Target, a HIRAN domain-containing protein from Alphaproteobacteria: MLPQGPAPIKRRGLLAGLAGLAGGLIAPRATQAAAAPSAPILLLESQVAGTAYYDAGKLLKGLSPGQRLTLRRQPDNRHDGLAIEVLVPDAGKLGYVPRIHNQPLARLMDAGKVLHAEVLALTPQEWEKVRIQVWMAG

Starting binder, a nanobody numbered sequentially along its chain: EVQLVESGGGLVQAGGSLGLSCSASGLIFSDALLGWYRQAPGKQREFVARITPDGITKYADTVKGRFTISRDNAKNTVYLQMNSLKPEDTAVYYCSSVLPGELAYWGQGTLVTVSS

Folding the sequences together gives this model.
């Protein structure tokens, strides 16, 4: 189980390779302990496409960085068969994973992989109002 | 591959009118949400107007009643008619388009200068 998505990539770069010293790697040395979870695999950092289209303004007021979002395949989308919706759980649709980025993610999801998303930043003054990261378990 | 090209900018006297156009290629124009933003020197880019695929318009309060956005899907062109221009309308005007599932595309901008 992934306790959380990847740490936001700011300017710490490769120093993130020291991740885990503070937390989940300090398991007891008991031989019966479950294997430590694999580190999350960051797949994409991007804007959510089309937020102006879906009138996401009300949804933005309830969002904060780090908040989890739901990804949902929409293979019947008439504009893009690889479409992936970005949803706020129990609230509504923000938009899409951008078409220029969605192919590998859609193929992973269609192959049964679970992808996770969370808010990186809010930019309500811009056309694309939400930035997200997408990751999967290691 | 998507290209948006603004034209029609220039110098105009306060109280005057100016029409901007934006030609689009490389997209399904009839499905696009289209808009205009502007940026004055030293300021953030601000919303001016947008028009949906079915023709529903929205305007910034500062331009309501003076500016009209329209679209011609046969020509892949969106327009901004600007009337009763004021010096504070001086800015670079940017055309933008949004398709479902895609990031917004932006043009290079066209300068509008309104002299007092």
């Amino acid at each position: 189980m992934l306790p959380q998505g990847p740490a936001p990539i700011k300017r710490r770069g490769l120093l993130a390779g020291l991740a885990g010293l503070a937390g989940g790697l300090i398991a007891p040395r008991a031989t019966q302990a479950a294997a430590a979870p694999s580190a999350p695999i960051l797949l994409l950092e991007s804007q959510v496409a089309g937020t102006a289209y879906y009138d996401a303004g009300k949804l933005l007021k309830g969002l904060s960085p780090g908040q989890r979002l739901t990804l949902r395949r929409q293979p019947d989308n008439r504009h893009d068969g690889l479409a992936i919706e970005v949803l706020v759980p129990d609230a509504g649709k923000l938009g899409y994973v951008p078409r220029i980025h969605n192919q590998p993610l859609a193929r992973l999801m269609d192959a049964g992989k679970v992808l996770h998303a969370e808010v990186l930043a809010l930019t309500p003054q811009e056309w694309e109002k939400v930035r997200i990261q997408v990751w999967m378990a290691g | 591959e998507v290209q948006l090209v603004e034209s029609g900018g220039g110098l105009v006297q306060a109280g005057g009118s100016l029409g901007l156009s934006c030609s689009a290629s490389g997209l399904i124009f009839s499905d696009a949400l289209l808009g205009w933003y502007r940026q004055a020197p030293g300021k953030q880019r601000e919303f001016v107007a947008r028009i949906t695929p079915d023709g529903i318009t929205k305007y910034a309060d500062t331009v309501k009643g003076r500016f009209t956005i329209s679209r011609d899907n046969a020509k892949n062109t969106v327009y901004l008619q600007m009337n009763s221009l004021k010096p504070e309308d001086t800015a670079v005007y940017y055309c933008s388009s949004v398709l479902p599932g895609e990031l917004a595309y932006w043009g290079q901008g066209t300068l509008v200068t309104v002299s007092s």

The target site is mostly loops, offering aromatic surface at Y53, Y54, Y96 and W127 and charge at R78, R99 and E128. The binder meets it mainly through CDR3, helped by CDR1, CDR2 and framework residues Y37 and W106. All structures and binding outcomes here are computed, not measured. Mutations are always in the binder, and each mutant is compared with the best design so far, called the reference.

What does E102D do in CDR3, where the glutamate lies against target R99 and forms a salt bridge with it?

Prediction: Affinity is much higher, and this mutant becomes the reference. The aspartate keeps the bridge, while binder R50 and S96 gain contacts with target W127, and binder P100 with target Y54. A shorter acid may draw the loop into a closer fit.

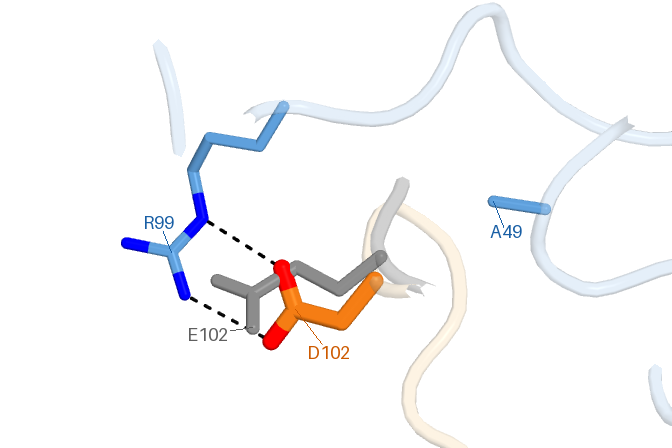
E102D beside target A49 and R99, with the old side chain gray, the new one orange and target residues blue. These views use one predicted model apiece and draw its polar contacts as dashes; the text counts only contacts that most of the models share.

What about I28V, L103F and A104L together? In CDR1, I28 grazes target H79. In CDR3, L103 rests on target Q47, A49, P98 and E128, while A104 touches target W127 and hydrogen-bonds through its backbone to target E128.

Prediction: The modelled interaction gets much weaker, with no reliable pose. Enlarging two neighbouring interface residues could crowd the site, though neither is tested alone.

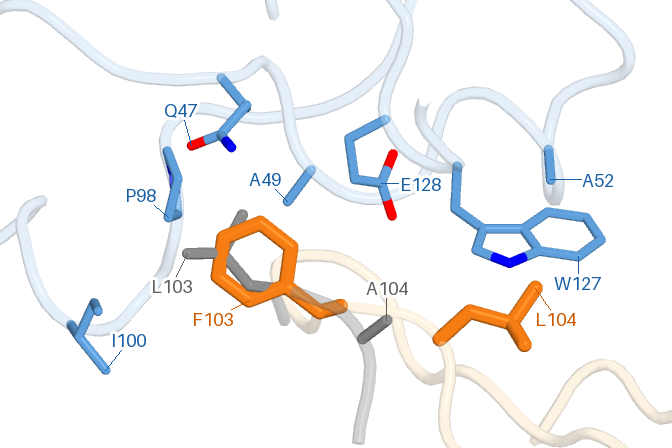
L103F and A104L near target P98, W127 and E128.

How does L99G fare, given that this CDR3 leucine only brushes target G50?

Prediction: It greatly diminishes binding. The glycine still brushes that residue, but binder P100 loses target Y54 and Y96, and binder S96 loses its hydrogen bond to target W127. In this version of the loop, glycine probably adds flexibility without a compensating contact.

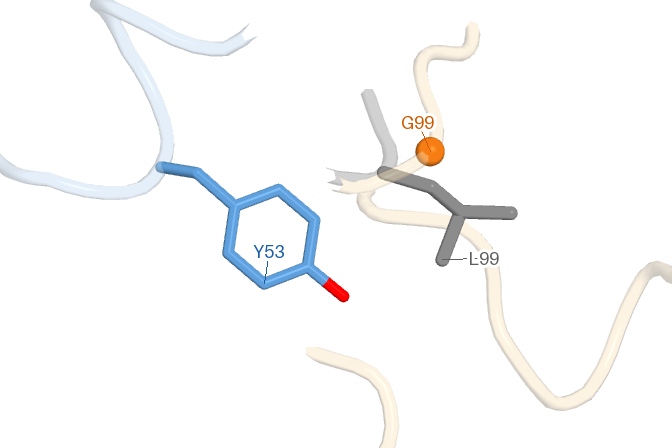
L99G beside target Y53.

Suppose CDR3 takes V98I, P100K and Y105F? V98 sits on target W127, P100 lies against target Y53, Y54 and Y96, and Y105 has no consistent partner.

Prediction: Affinity is far lower, and the model cannot place the binder with confidence. Flexible, charged lysine may be a poor substitute for proline among these rings, but the other mutations could contribute.

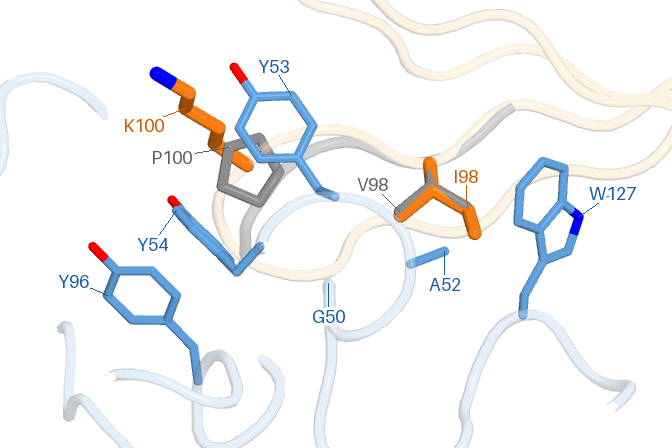
P100K and V98I, overlaid on the reference pose, near target Y53, Y54, Y96 and W127.

What follows from D31E and V98A, when D31 in CDR1 pairs with target R78 and V98 touches target W127?

Prediction: The modelled interaction gets stronger, and both mutations are carried forward. E31 keeps the salt bridge and also packs and hydrogen-bonds with target H79. A98 still meets target W127, although binder R50 and S96 each lose a contact there, and binder P100 gains a backbone hydrogen bond to target G50. Longer reach at 31 and less bulk at 98 could both help.

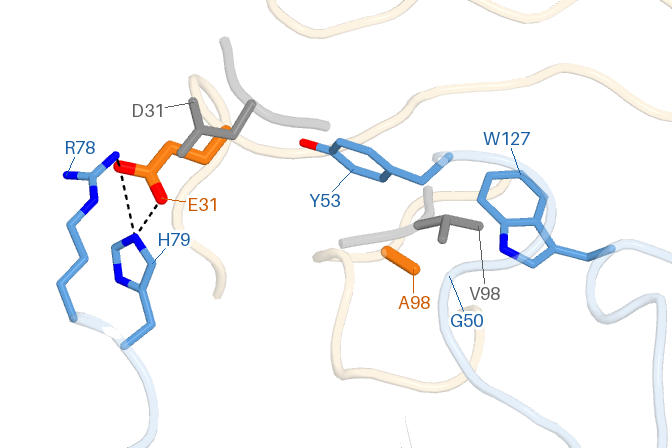
D31E and V98A with target Y53, R78, H79 and W127.

Now, what of L34Q, S96H and L103K? L34 in CDR1 skims target W127, S96 in CDR3 lies against it, and L103 covers the patch around target P98.

Prediction: The trio sharply diminishes binding, leaving no trustworthy pose. Histidine may be too large beside the tryptophan, and replacing leucines with polar residues probably costs hydrophobic packing.

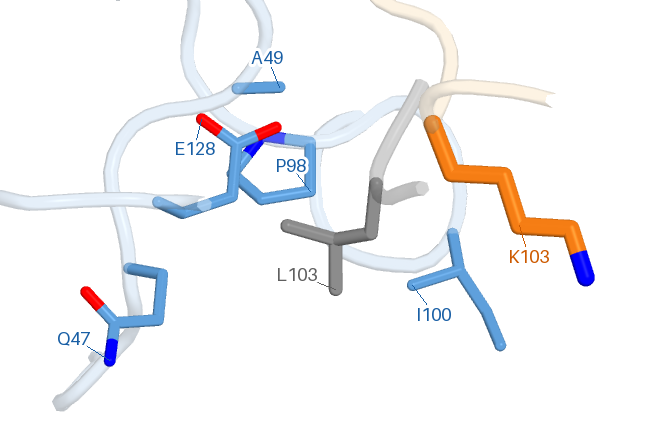
L103K near target Q47, A49, P98 and E128.

How about L33F, L99Q and A104G? L33 in CDR1 nestles against target A52, Y53 and W127, L99 now grazes target R99, and A104 contacts target W127 and E128.

Prediction: Affinity is much lower, and no dependable complex emerges. Phenylalanine might overfill the space between the target's rings, while glycine removes the methyl group facing the tryptophan.

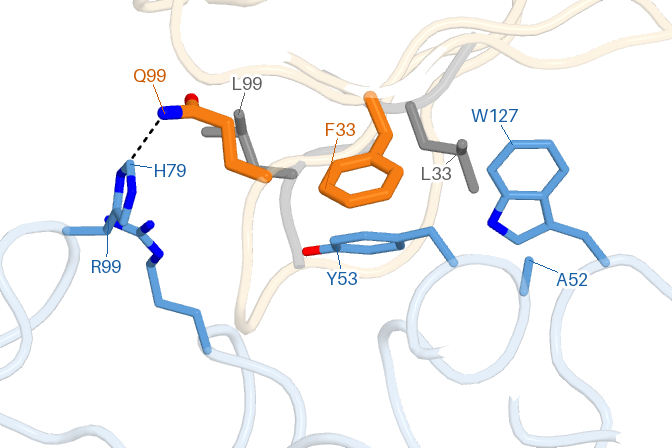
L33F and L99Q with target A52, Y53, R99 and W127.

What happens with E31N, L99M and P100I? E31 engages target R78 and H79, L99 has only marginal contact, and P100 bonds to the backbone of target G50 while touching target Y53, Y54 and Y96.

Prediction: The modelled interaction gets weaker. I100 preserves the proline's contacts and M99 finds no steady partner, while neutral N31 loses the salt bridge and only skims target H79. The missing charge is the likeliest explanation, though it is not isolated.

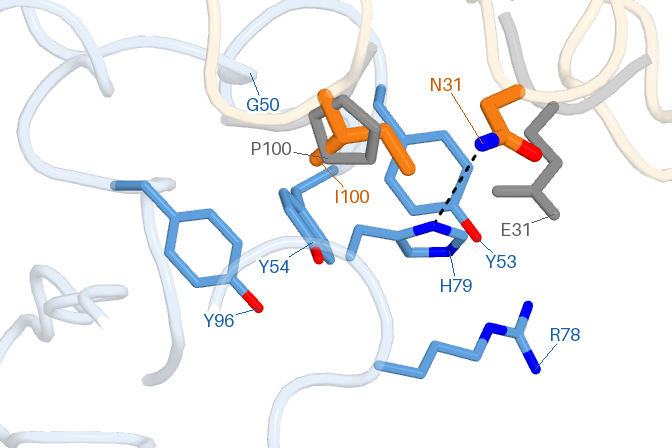
P100I and E31N with target G50, Y53, R78, H79 and Y96.

Where do R50E and L103Q lead? R50 in CDR2 lightly touches target A52 and D55, and L103 occupies its patch around target P98.

Prediction: Affinity is far lower, and the binder's placement becomes uncertain. An acid near target D55 could be repelled, and glutamine may cover the patch less well than leucine.

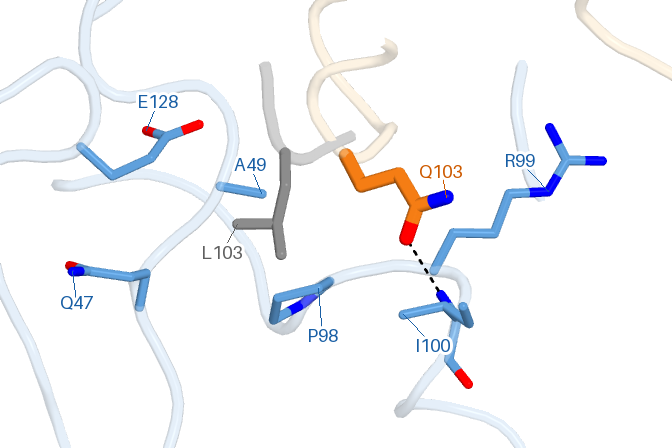
L103Q among target Q47, A49, P98 and E128.

And if CDR3 takes A98V, L99G and D102E? A98 meets target W127, L99 brushes target R99, and D102 forms a salt bridge with that arginine.

Prediction: This combination greatly diminishes binding. The tryptophan contact and salt bridge survive, and binder R50 regains target W127, but binder P100 loses target Y54 and its backbone bond to target G50. Restoring two larger side chains while loosening the backbone may shift the loop.

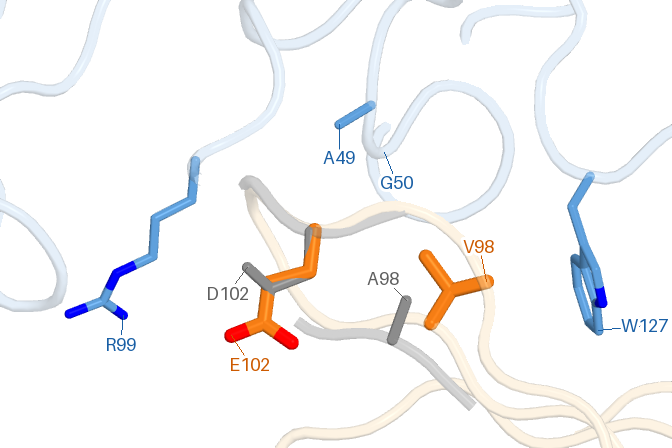
D102E and A98V with target A49, G50, R99 and W127.

What should we expect from I28H, G35S and L103V? In CDR1, I28 and G35 just reach target H79 and W127, respectively, while L103 still lies across the patch around target P98.

Prediction: The modelled interaction gets far weaker, without a convincing pose. Valine may be too short for the patch, but no contacts are available to settle the cause.

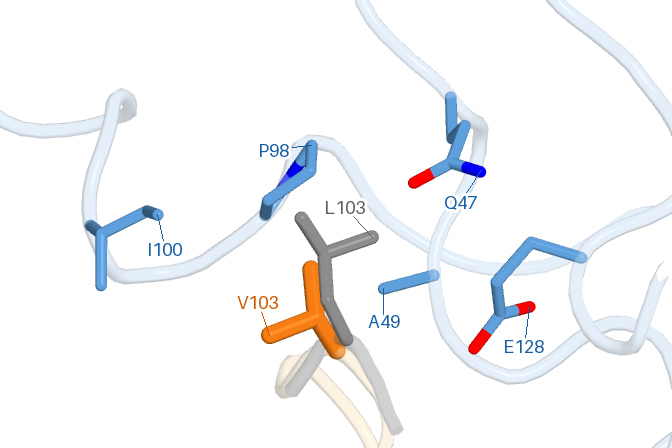
L103V near target Q47, A49, P98 and E128.

What comes of L99G, P100I and G101V at consecutive CDR3 positions? L99 grazes target R99, P100 contacts target G50, Y53, Y54 and Y96, and G101 shares a backbone hydrogen bond with target R99.

Prediction: Affinity is higher, and all three mutations enter the reference. G99 and I100 both hydrogen-bond to the backbone of target G50, and I100 leans on target Y53 and H79. V101 keeps the backbone bond to target R99 and adds packing against target H79 and Y96. Binder L33 and Y37 also gain hydrogen bonds, to target Y53 and Q125.

Both L99G and P100I appeared earlier in mutants predicted to be weaker, so context seems to matter. Glycine's flexibility may pay off once its neighbours can anchor the loop, though valine's share is not tested separately.

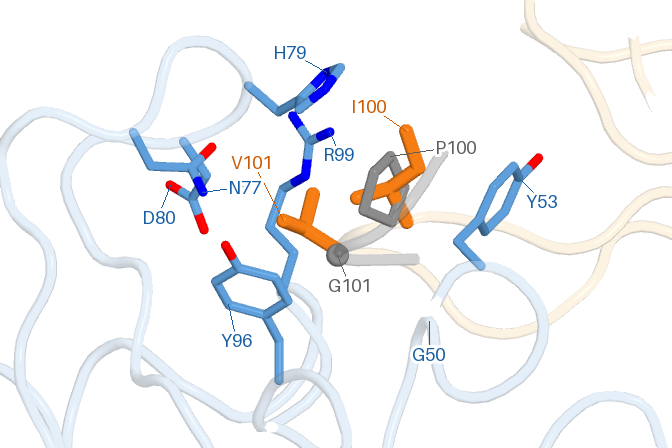
P100I and G101V with target G50, Y53, H79, Y96 and R99.

What is the effect of S96W and D102E? S96 now packs and hydrogen-bonds with target W127, and D102 lies along target R99 in a salt bridge.

Prediction: The pair strongly diminishes binding. Both new residues touch the same partners, but the hydrogen bond and salt bridge disappear, as does the bond from binder Y37 to target Q125. The larger side chains probably disturb the spacing these polar contacts need.

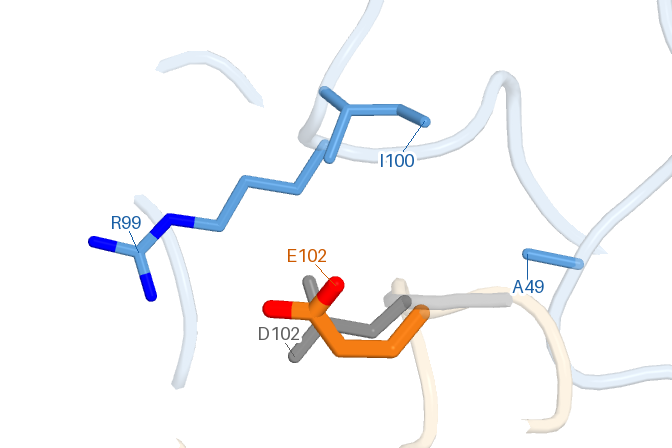
D102E with target A49, R99 and I100.

How do S97A, I100V and L103V compare? S97 skims target W127, I100 contacts target G50, Y53 and H79, and L103 rests on target P98 and E128.

Prediction: Affinity is much lower. A97 has no steady partner, and although both valines touch more target residues, V100 lacks the backbone bond to target G50. Binder Y37 and S96 lose hydrogen bonds to target Q125 and W127, suggesting that broader contact does not make up for lost anchors.

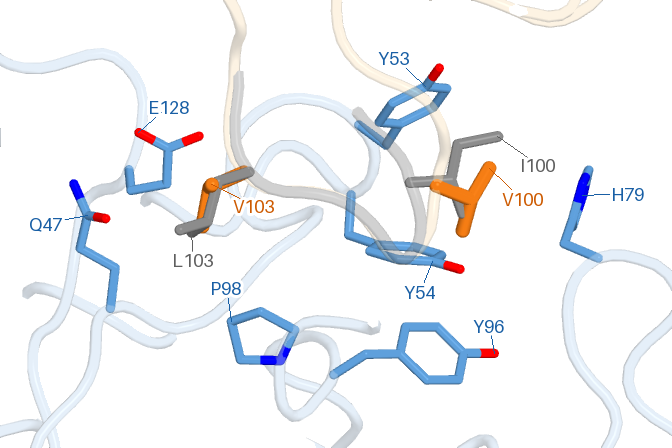
I100V and L103V with target Y53, H79, Y96, P98 and E128.

What do L33V and I100P bring? L33 packs against target A52, Y53 and W127 and hydrogen-bonds through its backbone to that tyrosine, while I100 contacts target G50, Y53 and H79.

Prediction: The modelled interaction gets much weaker. Both positions keep their packing partners but lose their hydrogen bonds. Proline has no backbone NH and restricts the chain, which may suit this remodelled loop less than the earlier one, although L33V could also be responsible.

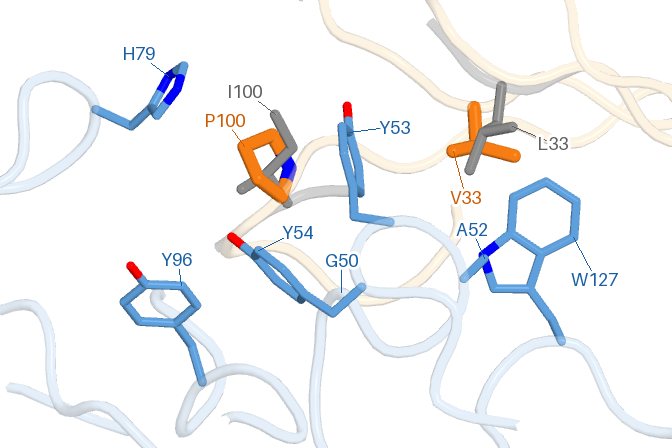
I100P and L33V with target G50, A52, Y53, H79 and W127.

The best design overall carries D31E, V98A, L99G, P100I, G101V and E102D. Its interface is modelled with confidence, and its predicted affinity is much higher than that of the starting binder.

Final binder: EVQLVESGGGLVQAGGSLGLSCSASGLIFSEALLGWYRQAPGKQREFVARITPDGITKYADTVKGRFTISRDNAKNTVYLQMNSLKPEDTAVYYCSSAGIVDLAYWGQGTLVTVSS

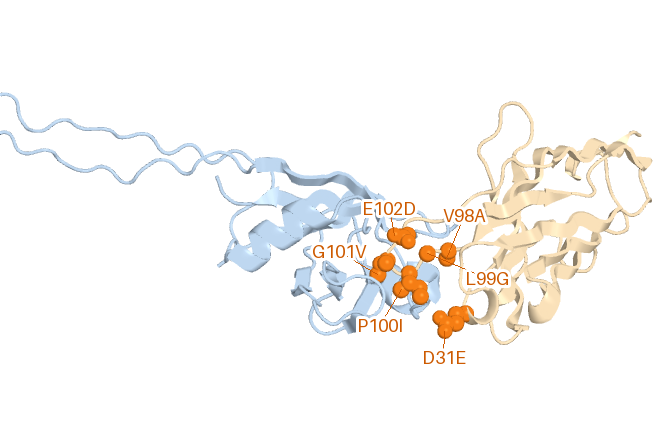
The whole final complex, with the target pale blue, the binder pale orange and side chains that differ from the start as orange spheres.

For this target, the predictions favor an acid facing each of two arginines: glutamate at binder position 31 for target R78, and the shorter aspartate at 102 for target R99. Around target W127, they favor small binder residues S96, A98 and A104, backed by L33, Y37, R50 and W106. Binder G99, I100 and V101 work as a set, bonding to the backbone of target G50 and R99 while packing against target Y53, H79 and Y96. Leucine at binder position 103 covers target P98 and E128.

The predictions argue against added bulk beside target W127, a neutral residue at binder position 31, replacement of binder L33 or L103, and glycine at 99 without its accompanying mutations. Most of these cautions come from combined mutations, so the role of any single residue remains an inference.